Shaping a nanobody against a phage transcriptional regulator

The target is a phage transcriptional regulator from Alteromonadales, possibly one domain of a larger protein. The site spans helices, loops and a strand, mixing hydrophobic side chains with charged ones.

Target sequence: MSATNSIVNYEKGAMKIIRNKQTYSARLLKLEEVLNLLSISKAYHFALLNEESKSFDPAYPKQISIGIRAVRYSEKELLEWIEIKKSGGRA

The starting binder, a 126-residue nanobody: QVQLVESGGGLVQAGDSLRLSCAASGRTSRIYSMAWFRQAPGKEREFVAAISWSGGETYYADSVRGRFTISKDNAKNTVNLRMNSLKSEDTAIYYCAAATLYDYDQIPDTDFYFYWGQGTQVTVSS

Structure prediction before any mutation:
Amino acid sequence: MSATNSIVNYEKGAMKIIRNKQTYSARLLKLEEVLNLLSISKAYHFALLNEESKSFDPAYPKQISIGIRAVRYSEKELLEWIEIKKSGGRA
Amino acid sequence: QVQLVESGGGLVQAGDSLRLSCAASGRTSRIYSMAWFRQAPGKEREFVAAISWSGGETYYADSVRGRFTISKDNAKNTVNLRMNSLKSEDTAIYYCAAATLYDYDQIPDTDFYFYWGQGTQVTVSS
């Protein structure tokens, strides 16, 4: 059964169903995909992650270790971070 | 923050050996890997060798593989570079660098390293 839930509304005597949850992305991205998604340099990406950097951003998605030599980044968290920047950074 | 201090540079003859050391101090528990880079006059800084803090895995540029050996002493927070069979092309300022993030694929990339020493000169005369 679909995980989508609905809120019933009684307009015009009929039930109206409203979805209450969006589908989450489970995709994990490689560094190159993150840079392309955000249109940022590799140097800036690492500056966002380093707490001693002037560009450090505690809201920026942290690395996810998926193996001995493999790190990835949550696409969902990256998209959420983009929304934060759209809200706070518009000129 | 992390401070890196290189030592061991100098003037040597082609074919000689030399050992560089890099001492790390400060918040060294955040170091995941350390590397040596070098820069000759008029050239870009280039990767030489790196060693991971966990597991001690080493990584070398092709130009130095088989001649240089990187090693670490975790008790002293030092990284050493033994350079054998030195050539005039090895003349450069050698920089120690430290990364505070884990990303094996980025080890040769200068952008990956946040902390840098001031460098030590190695000069190989013909």

Numbering runs sequentially along each chain. Nothing here is measured in a lab: the structures are computed, and each outcome reflects how a prediction rates the interface.

The binder's CDR3 loop makes most of the starting contacts, reaching target Lys42, Phe46, Leu49 and Arg69, among others. From CDR1, Arg30 forms a salt bridge with target Glu51, and from CDR2, Glu57 forms one with target Arg69. Every change is in the binder, and each mutant is built on and compared with the reference, the best design so far.

Mutant 1 carries Leu101→Arg, Phe114→Leu and Tyr115→Lys, and is predicted to bind worse. All three are in CDR3. Leu101 lies against target Phe46, Leu49 and Gln63, Phe114 against target Asn50, Glu52 and Ser53, and Tyr115 hydrogen bonds to target Glu52. The mutant has no reliable pose, but a charge beside Phe46 and Leu49 is a plausible cost.

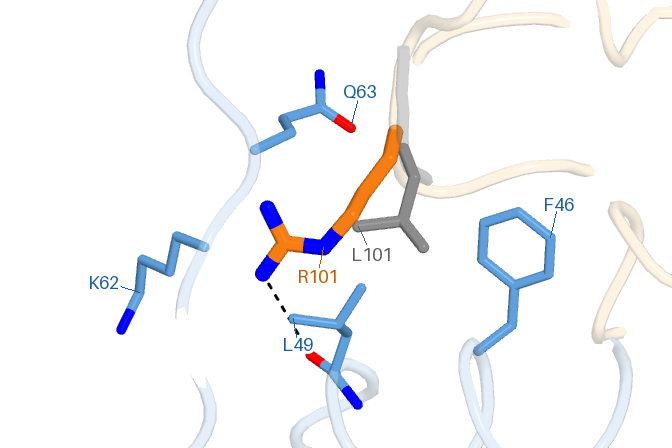
Leu101→Arg near target Phe46, Leu49 and Gln63, with the old side chain gray, the new one orange and target residues blue. In every panel, a dashed line is a polar contact in that particular model; a bond that most other predictions lack is treated as absent in the text.

Mutant 2 combines Leu101→Ala, Tyr102→Phe, Tyr104→Ile and Pro108→Thr in CDR3. Predicted affinity rises, making this the reference. Ala101 only grazes the target. Phe102 loses the tyrosine's hydrogen bonds to target Gln63 and Ile68 but stays against Arg69, with which Ile104 gains a backbone-to-backbone hydrogen bond. Thr108 makes no steady contact.

The pose also shifts: binder Asp111 reaches target Phe46, Phe114 reaches Leu49, and Tyr115 moves its hydrogen bond from Glu52 to Glu51. Smaller side chains may let the loop settle better, though no single change can be credited.

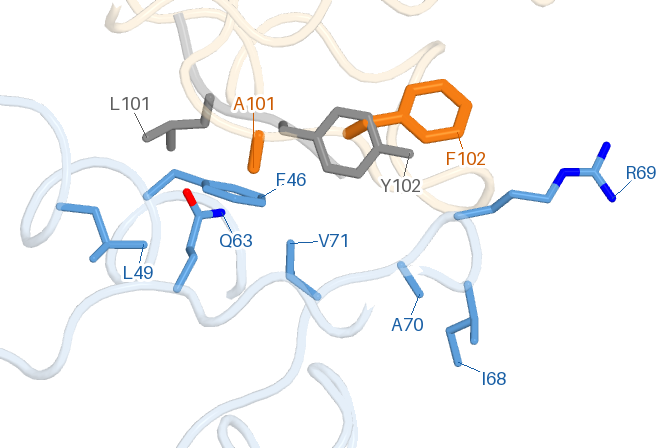
Tyr102→Phe and Leu101→Ala, with target Phe46, Gln63, Ile68 and Arg69.

Mutant 3 brings Arg30→Ser, Phe102→Trp, Phe112→Tyr and Phe114→Leu, and predicted binding is much weaker. No dependable pose emerges. Serine cannot keep the salt bridge to target Glu51, and the phenylalanines resting on target Arg69, Phe46 and Leu49 are all altered at once.

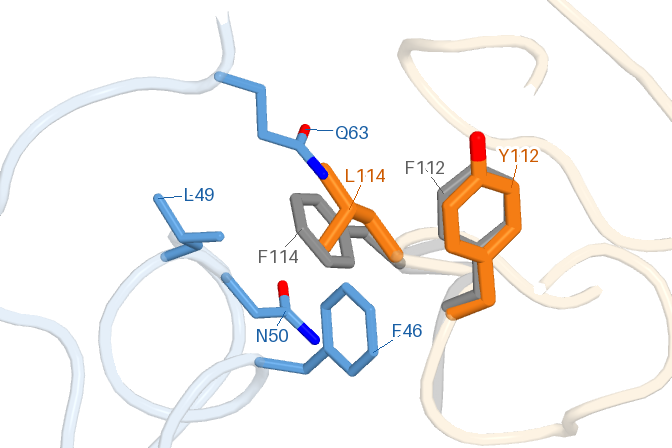
Phe114→Leu and Phe112→Tyr, overlaid on the reference pose, with target Phe46, Leu49 and Asn50.

Mutant 4 pairs Asp109→Asn with Thr110→Val in CDR3. It is predicted to strengthen binding and becomes the reference. Asp109's salt bridge to target Lys42 gives way to an asparagine that merely brushes Lys42 and Phe46, while position 110 has no lasting contact either way. The contacts don't explain the gain, but that bridge appears dispensable.

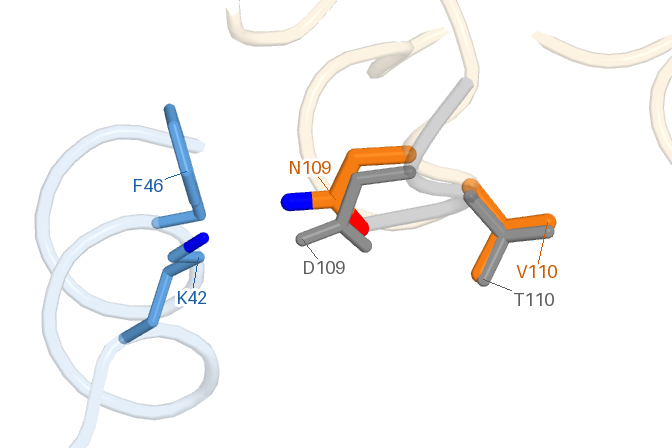
Asp109→Asn and Thr110→Val, with target Lys42 and Phe46.

Mutant 5 makes Tyr32→Lys in CDR1, with Ser54→Ile and Tyr59→Asp in CDR2. Computed binding stays about level, so the reference stands. Positions 32 and 54 have no steady target contact, and position 59 loses its light touch on target Arg69. Elsewhere, binder Arg27 gains a salt bridge to target Glu51, Gln1 a backbone hydrogen bond to Glu52, and Glu57 packing against Arg69.

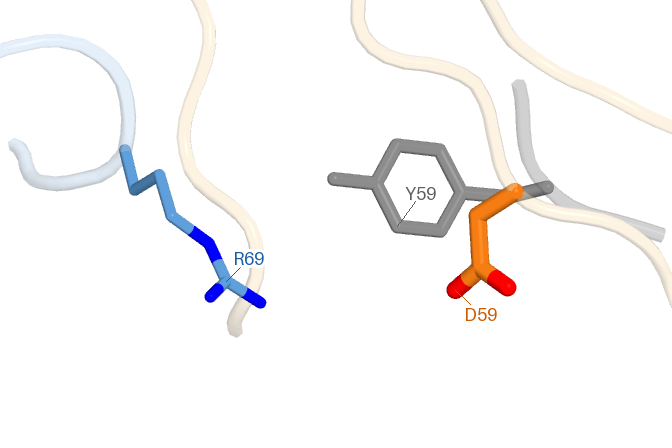
Tyr59→Asp, with target Arg69.

Mutant 6 takes only Ser54→Ile and Tyr59→Asp, and computed binding goes down sharply. Again the aspartate fails to engage target Arg69 despite its opposite charge, and this time the Arg27 and Gln1 contacts do not appear. The sole difference from mutant 5 is Lys32, which seems to offset this pair's cost indirectly.

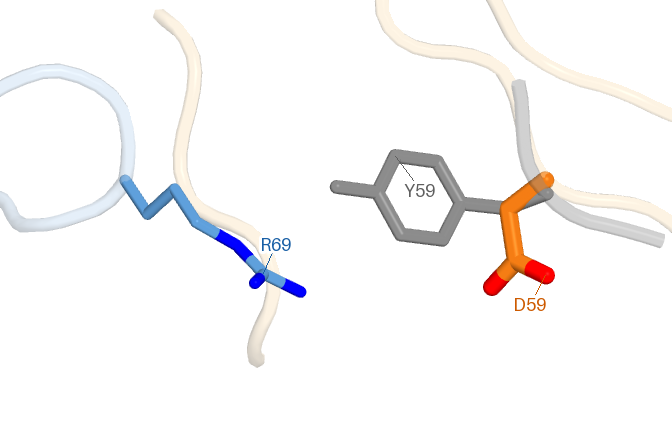
Tyr59→Asp beside target Arg69.

Mutant 7, with Arg30→His, Phe102→Gln, Ile104→Glu and Asp111→Phe, is predicted to bind far worse. Its placement is uncertain. Histidine is a poor substitute in the salt bridge to target Glu51, two hydrophobic neighbors of target Arg69 turn polar, and a bulky ring replaces the aspartate against target Ala43 and Phe46. Any of these could contribute.

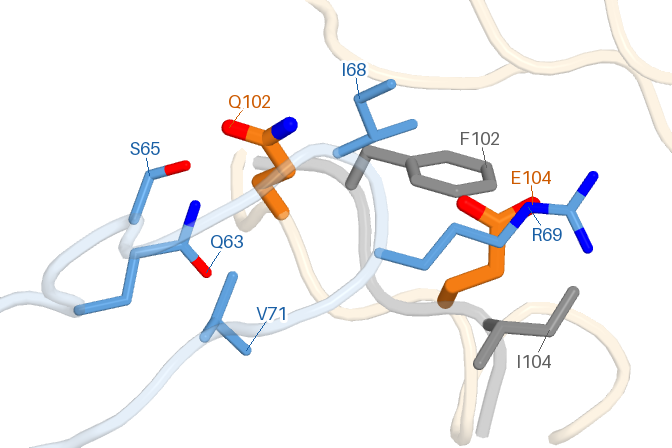
Phe102→Gln and Ile104→Glu, with target Ile68, Arg69 and Val71.

Mutant 8 introduces Glu57→Tyr and Tyr115→Phe, and predicted affinity falls steeply. Tyr57 leans on target Ile68 but gives up the salt bridge to Arg69. Phe115, lacking a hydroxyl, keeps contact with target Glu52 but loses the hydrogen bond and packing with Glu51. Nonpolar contact seems a poor trade for one or both polar links.

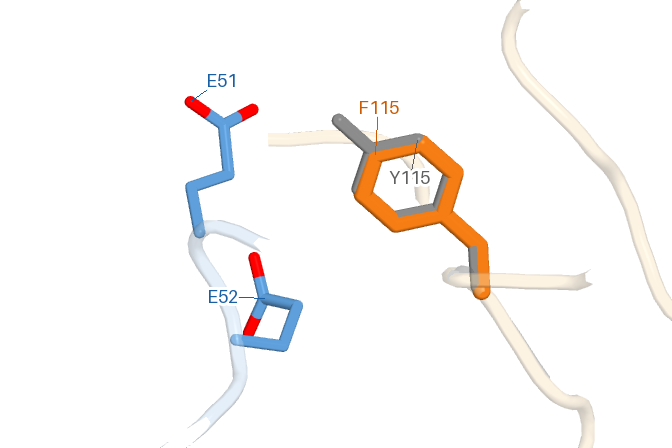
Tyr115→Phe, with target Glu51 and Glu52.

Mutant 9 has Phe102→Gln, Asp103→Ser and Phe112→Arg. The set is predicted to weaken binding greatly, and no trustworthy pose remains. In the reference, these residues rest on target Arg69, Val71 and Phe46, respectively. Losing both aromatic rings probably strips away useful packing.

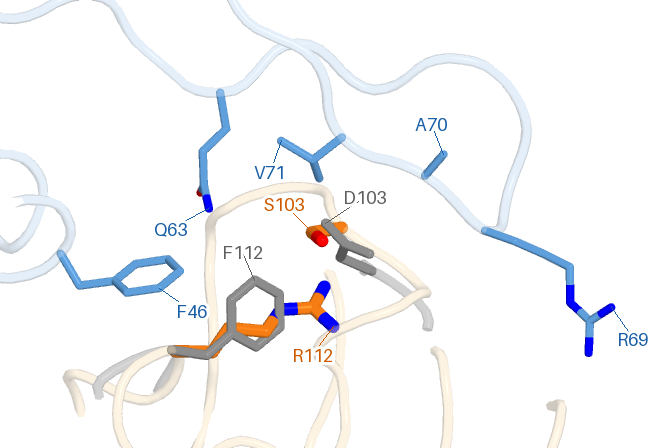
Phe112→Arg and Asp103→Ser, overlaid on the reference pose, with target Phe46 and Val71.

With Ser54→Lys, Phe102→Trp and Phe114→Asn, mutant 10 has much weaker predicted binding. Lys54 finds no steady partner, and Trp102 still lies on target Arg69. Asn114 keeps target Asn50 but loses Leu49, suggesting that a small polar residue cannot cover that leucine, although the other changes may share the blame.

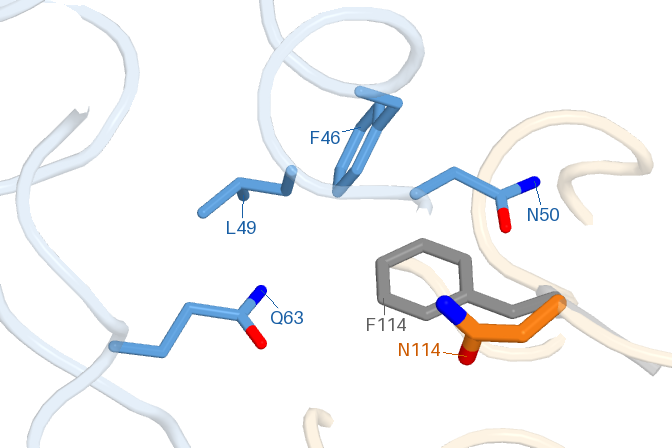
Phe114→Asn, with target Phe46, Leu49 and Asn50.

Mutant 11 restores three starting residues through Ala101→Leu, Phe102→Tyr and Ile104→Tyr. Computed binding drops a long way, and the pose becomes unreliable. In the reference, Ala101 sits against target Gln63, while Phe102 and Ile104 engage Arg69. This supports the idea that the smaller trio, taken together, fits better.

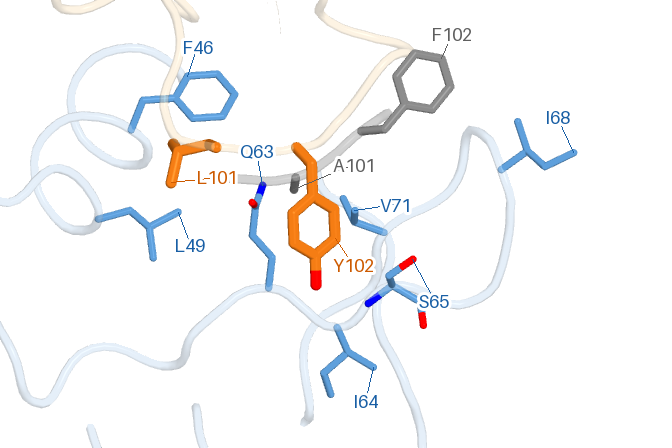
Phe102→Tyr and Ala101→Leu, with target Phe46, Leu49, Gln63 and Ile68.

Mutant 12 joins Tyr32→Lys with Thr100→Pro and Tyr113→Trp in CDR3. Predicted binding is stronger, and it takes over as the reference. Lys32 has no steady contact, while Pro100 and Trp113 only skim target Gln63 and Asn50, as their predecessors do. Binder Glu57 gains packing on target Ile68. Proline may stiffen the loop, but the contacts leave the cause open.

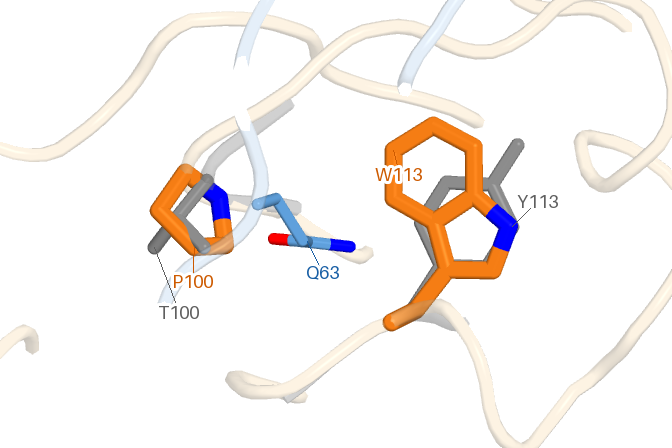
Thr100→Pro and Tyr113→Trp, with target Gln63.

Mutant 13 carries Pro100→Gln, Gln106→Asn and Phe112→Tyr, and is predicted to bind much worse. Gln100 grazes target Glu51 instead of Gln63. The shorter Asn106 gains a hydrogen bond to target Lys42 but loses Leu31, and both it and Tyr112 stay on Phe46. Binder Glu57, Ala101 and Phe102 lose their packing on target Ile68, Gln63 and Arg69, which suggests a wider loosening.

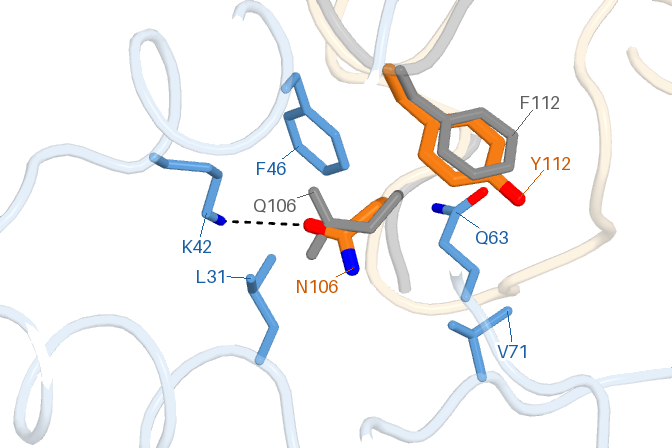
Gln106→Asn and Phe112→Tyr, with target Leu31, Lys42 and Phe46.

Mutant 14 makes Glu57→Ile and Ala101→Lys. Predicted affinity falls heavily, with no convincing pose to inspect. Isoleucine cannot form the salt bridge to target Arg69, and lysine puts a long, charged side chain where alanine fits against target Gln63. Both echo earlier setbacks, in mutants 8 and 1.

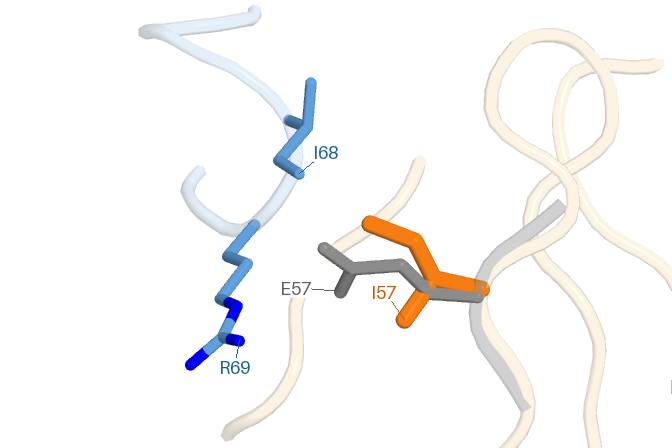
Glu57→Ile, overlaid on the reference pose, with target Ile68 and Arg69.

In mutant 15, Phe102→Tyr, Phe112→Asn and Phe114→Val are together predicted to weaken binding markedly. Tyr102 and Asn112 retain target Arg69 and Phe46, but Val114 touches Asn50 without reaching Leu49. Binder Glu57 and Asp111 also lose target Ile68 and Ala43. Valine is hydrophobic, so size may matter at 114 as well as polarity.

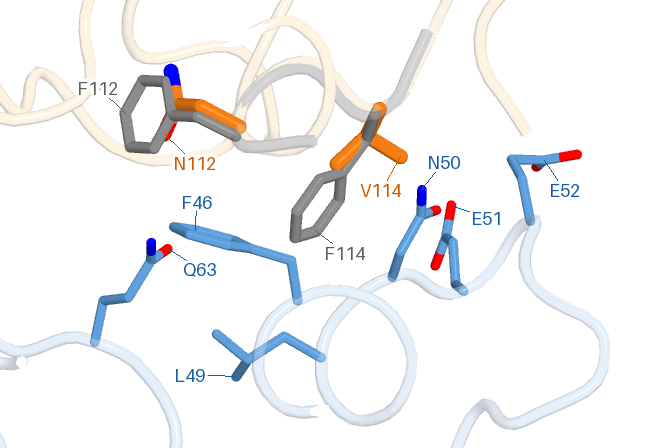
Phe114→Val and Phe112→Asn, with target Phe46, Leu49 and Asn50.

Mutant 16 pairs Gly55→Ser in CDR2 with Trp113→Tyr. Predicted binding is essentially unchanged, and the reference stays. Position 55 has no steady contact, and either ring at 113 just brushes target Asn50. Binder Asp103 gains target Ala70 while Glu57 loses Ile68. Tryptophan therefore looks unnecessary at 113.

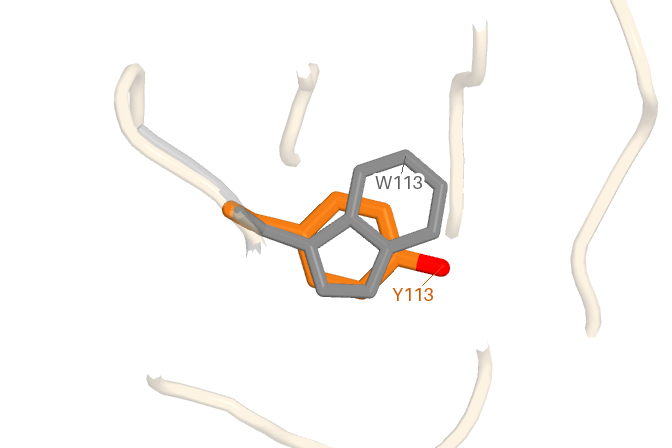
Trp113→Tyr, with no target residue near enough to be drawn.

Mutant 17 combines Arg30→Ser, Phe102→Trp, Gln106→Ser and Phe114→Asn. Computed binding goes down a great deal, and no reliable pose is found. The salt bridge to target Glu51 becomes impossible, the ring on Arg69 grows, and the side chains covering Leu31, Phe46 and Leu49 shrink, so several losses may add up.

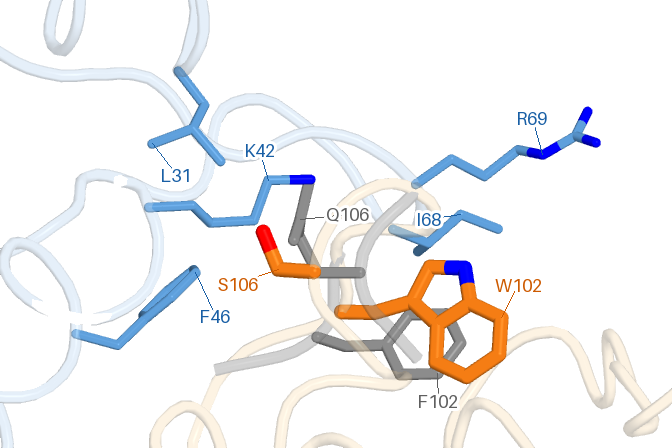
Phe102→Trp and Gln106→Ser, with target Leu31, Phe46, Ile68 and Arg69.

The best design overall is mutant 12, which also carries the changes from mutants 2 and 4. It is predicted to bind far better than the start, though its modelled interface is only moderately certain.

Its sequence: QVQLVESGGGLVQAGDSLRLSCAASGRTSRIKSMAWFRQAPGKEREFVAAISWSGGETYYADSVRGRFTISKDNAKNTVNLRMNSLKSEDTAIYYCAAAPAFDIDQITNVDFWFYWGQGTQVTVSS

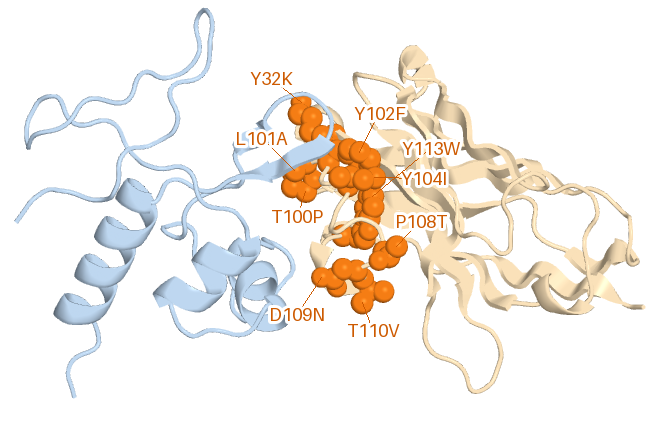
The final complex, with the target pale blue, the binder pale orange and side chains that differ from the start as orange spheres.

Because changes always come in groups, the preferences at single positions are inferences. Around target Phe46 and Leu49, the predictions favor phenylalanines at binder 112 and 114, with Asp111 against Ala43 and Phe46, and Gln106 long enough to reach Leu31. Around target Arg69, they favor a salt bridge from Glu57, a hydrogen bond from Tyr59, packing from Phe102, and both packing and a backbone hydrogen bond from Ile104. Nearby, a small Ala101 suits target Gln63, and Asp103 rests on Val71. Target Glu51 is served by a positive Arg30 and a hydrogen-bonding Tyr115.

The predictions also favor keeping Lys32, Pro100, Asn109 and Val110, despite their sparse contacts, and show no need for a salt bridge to target Lys42. They argue against long, positively charged residues at 101, replacing the phenylalanines at 102, 112 and 114, and giving up the polar links to target Glu51 and Arg69.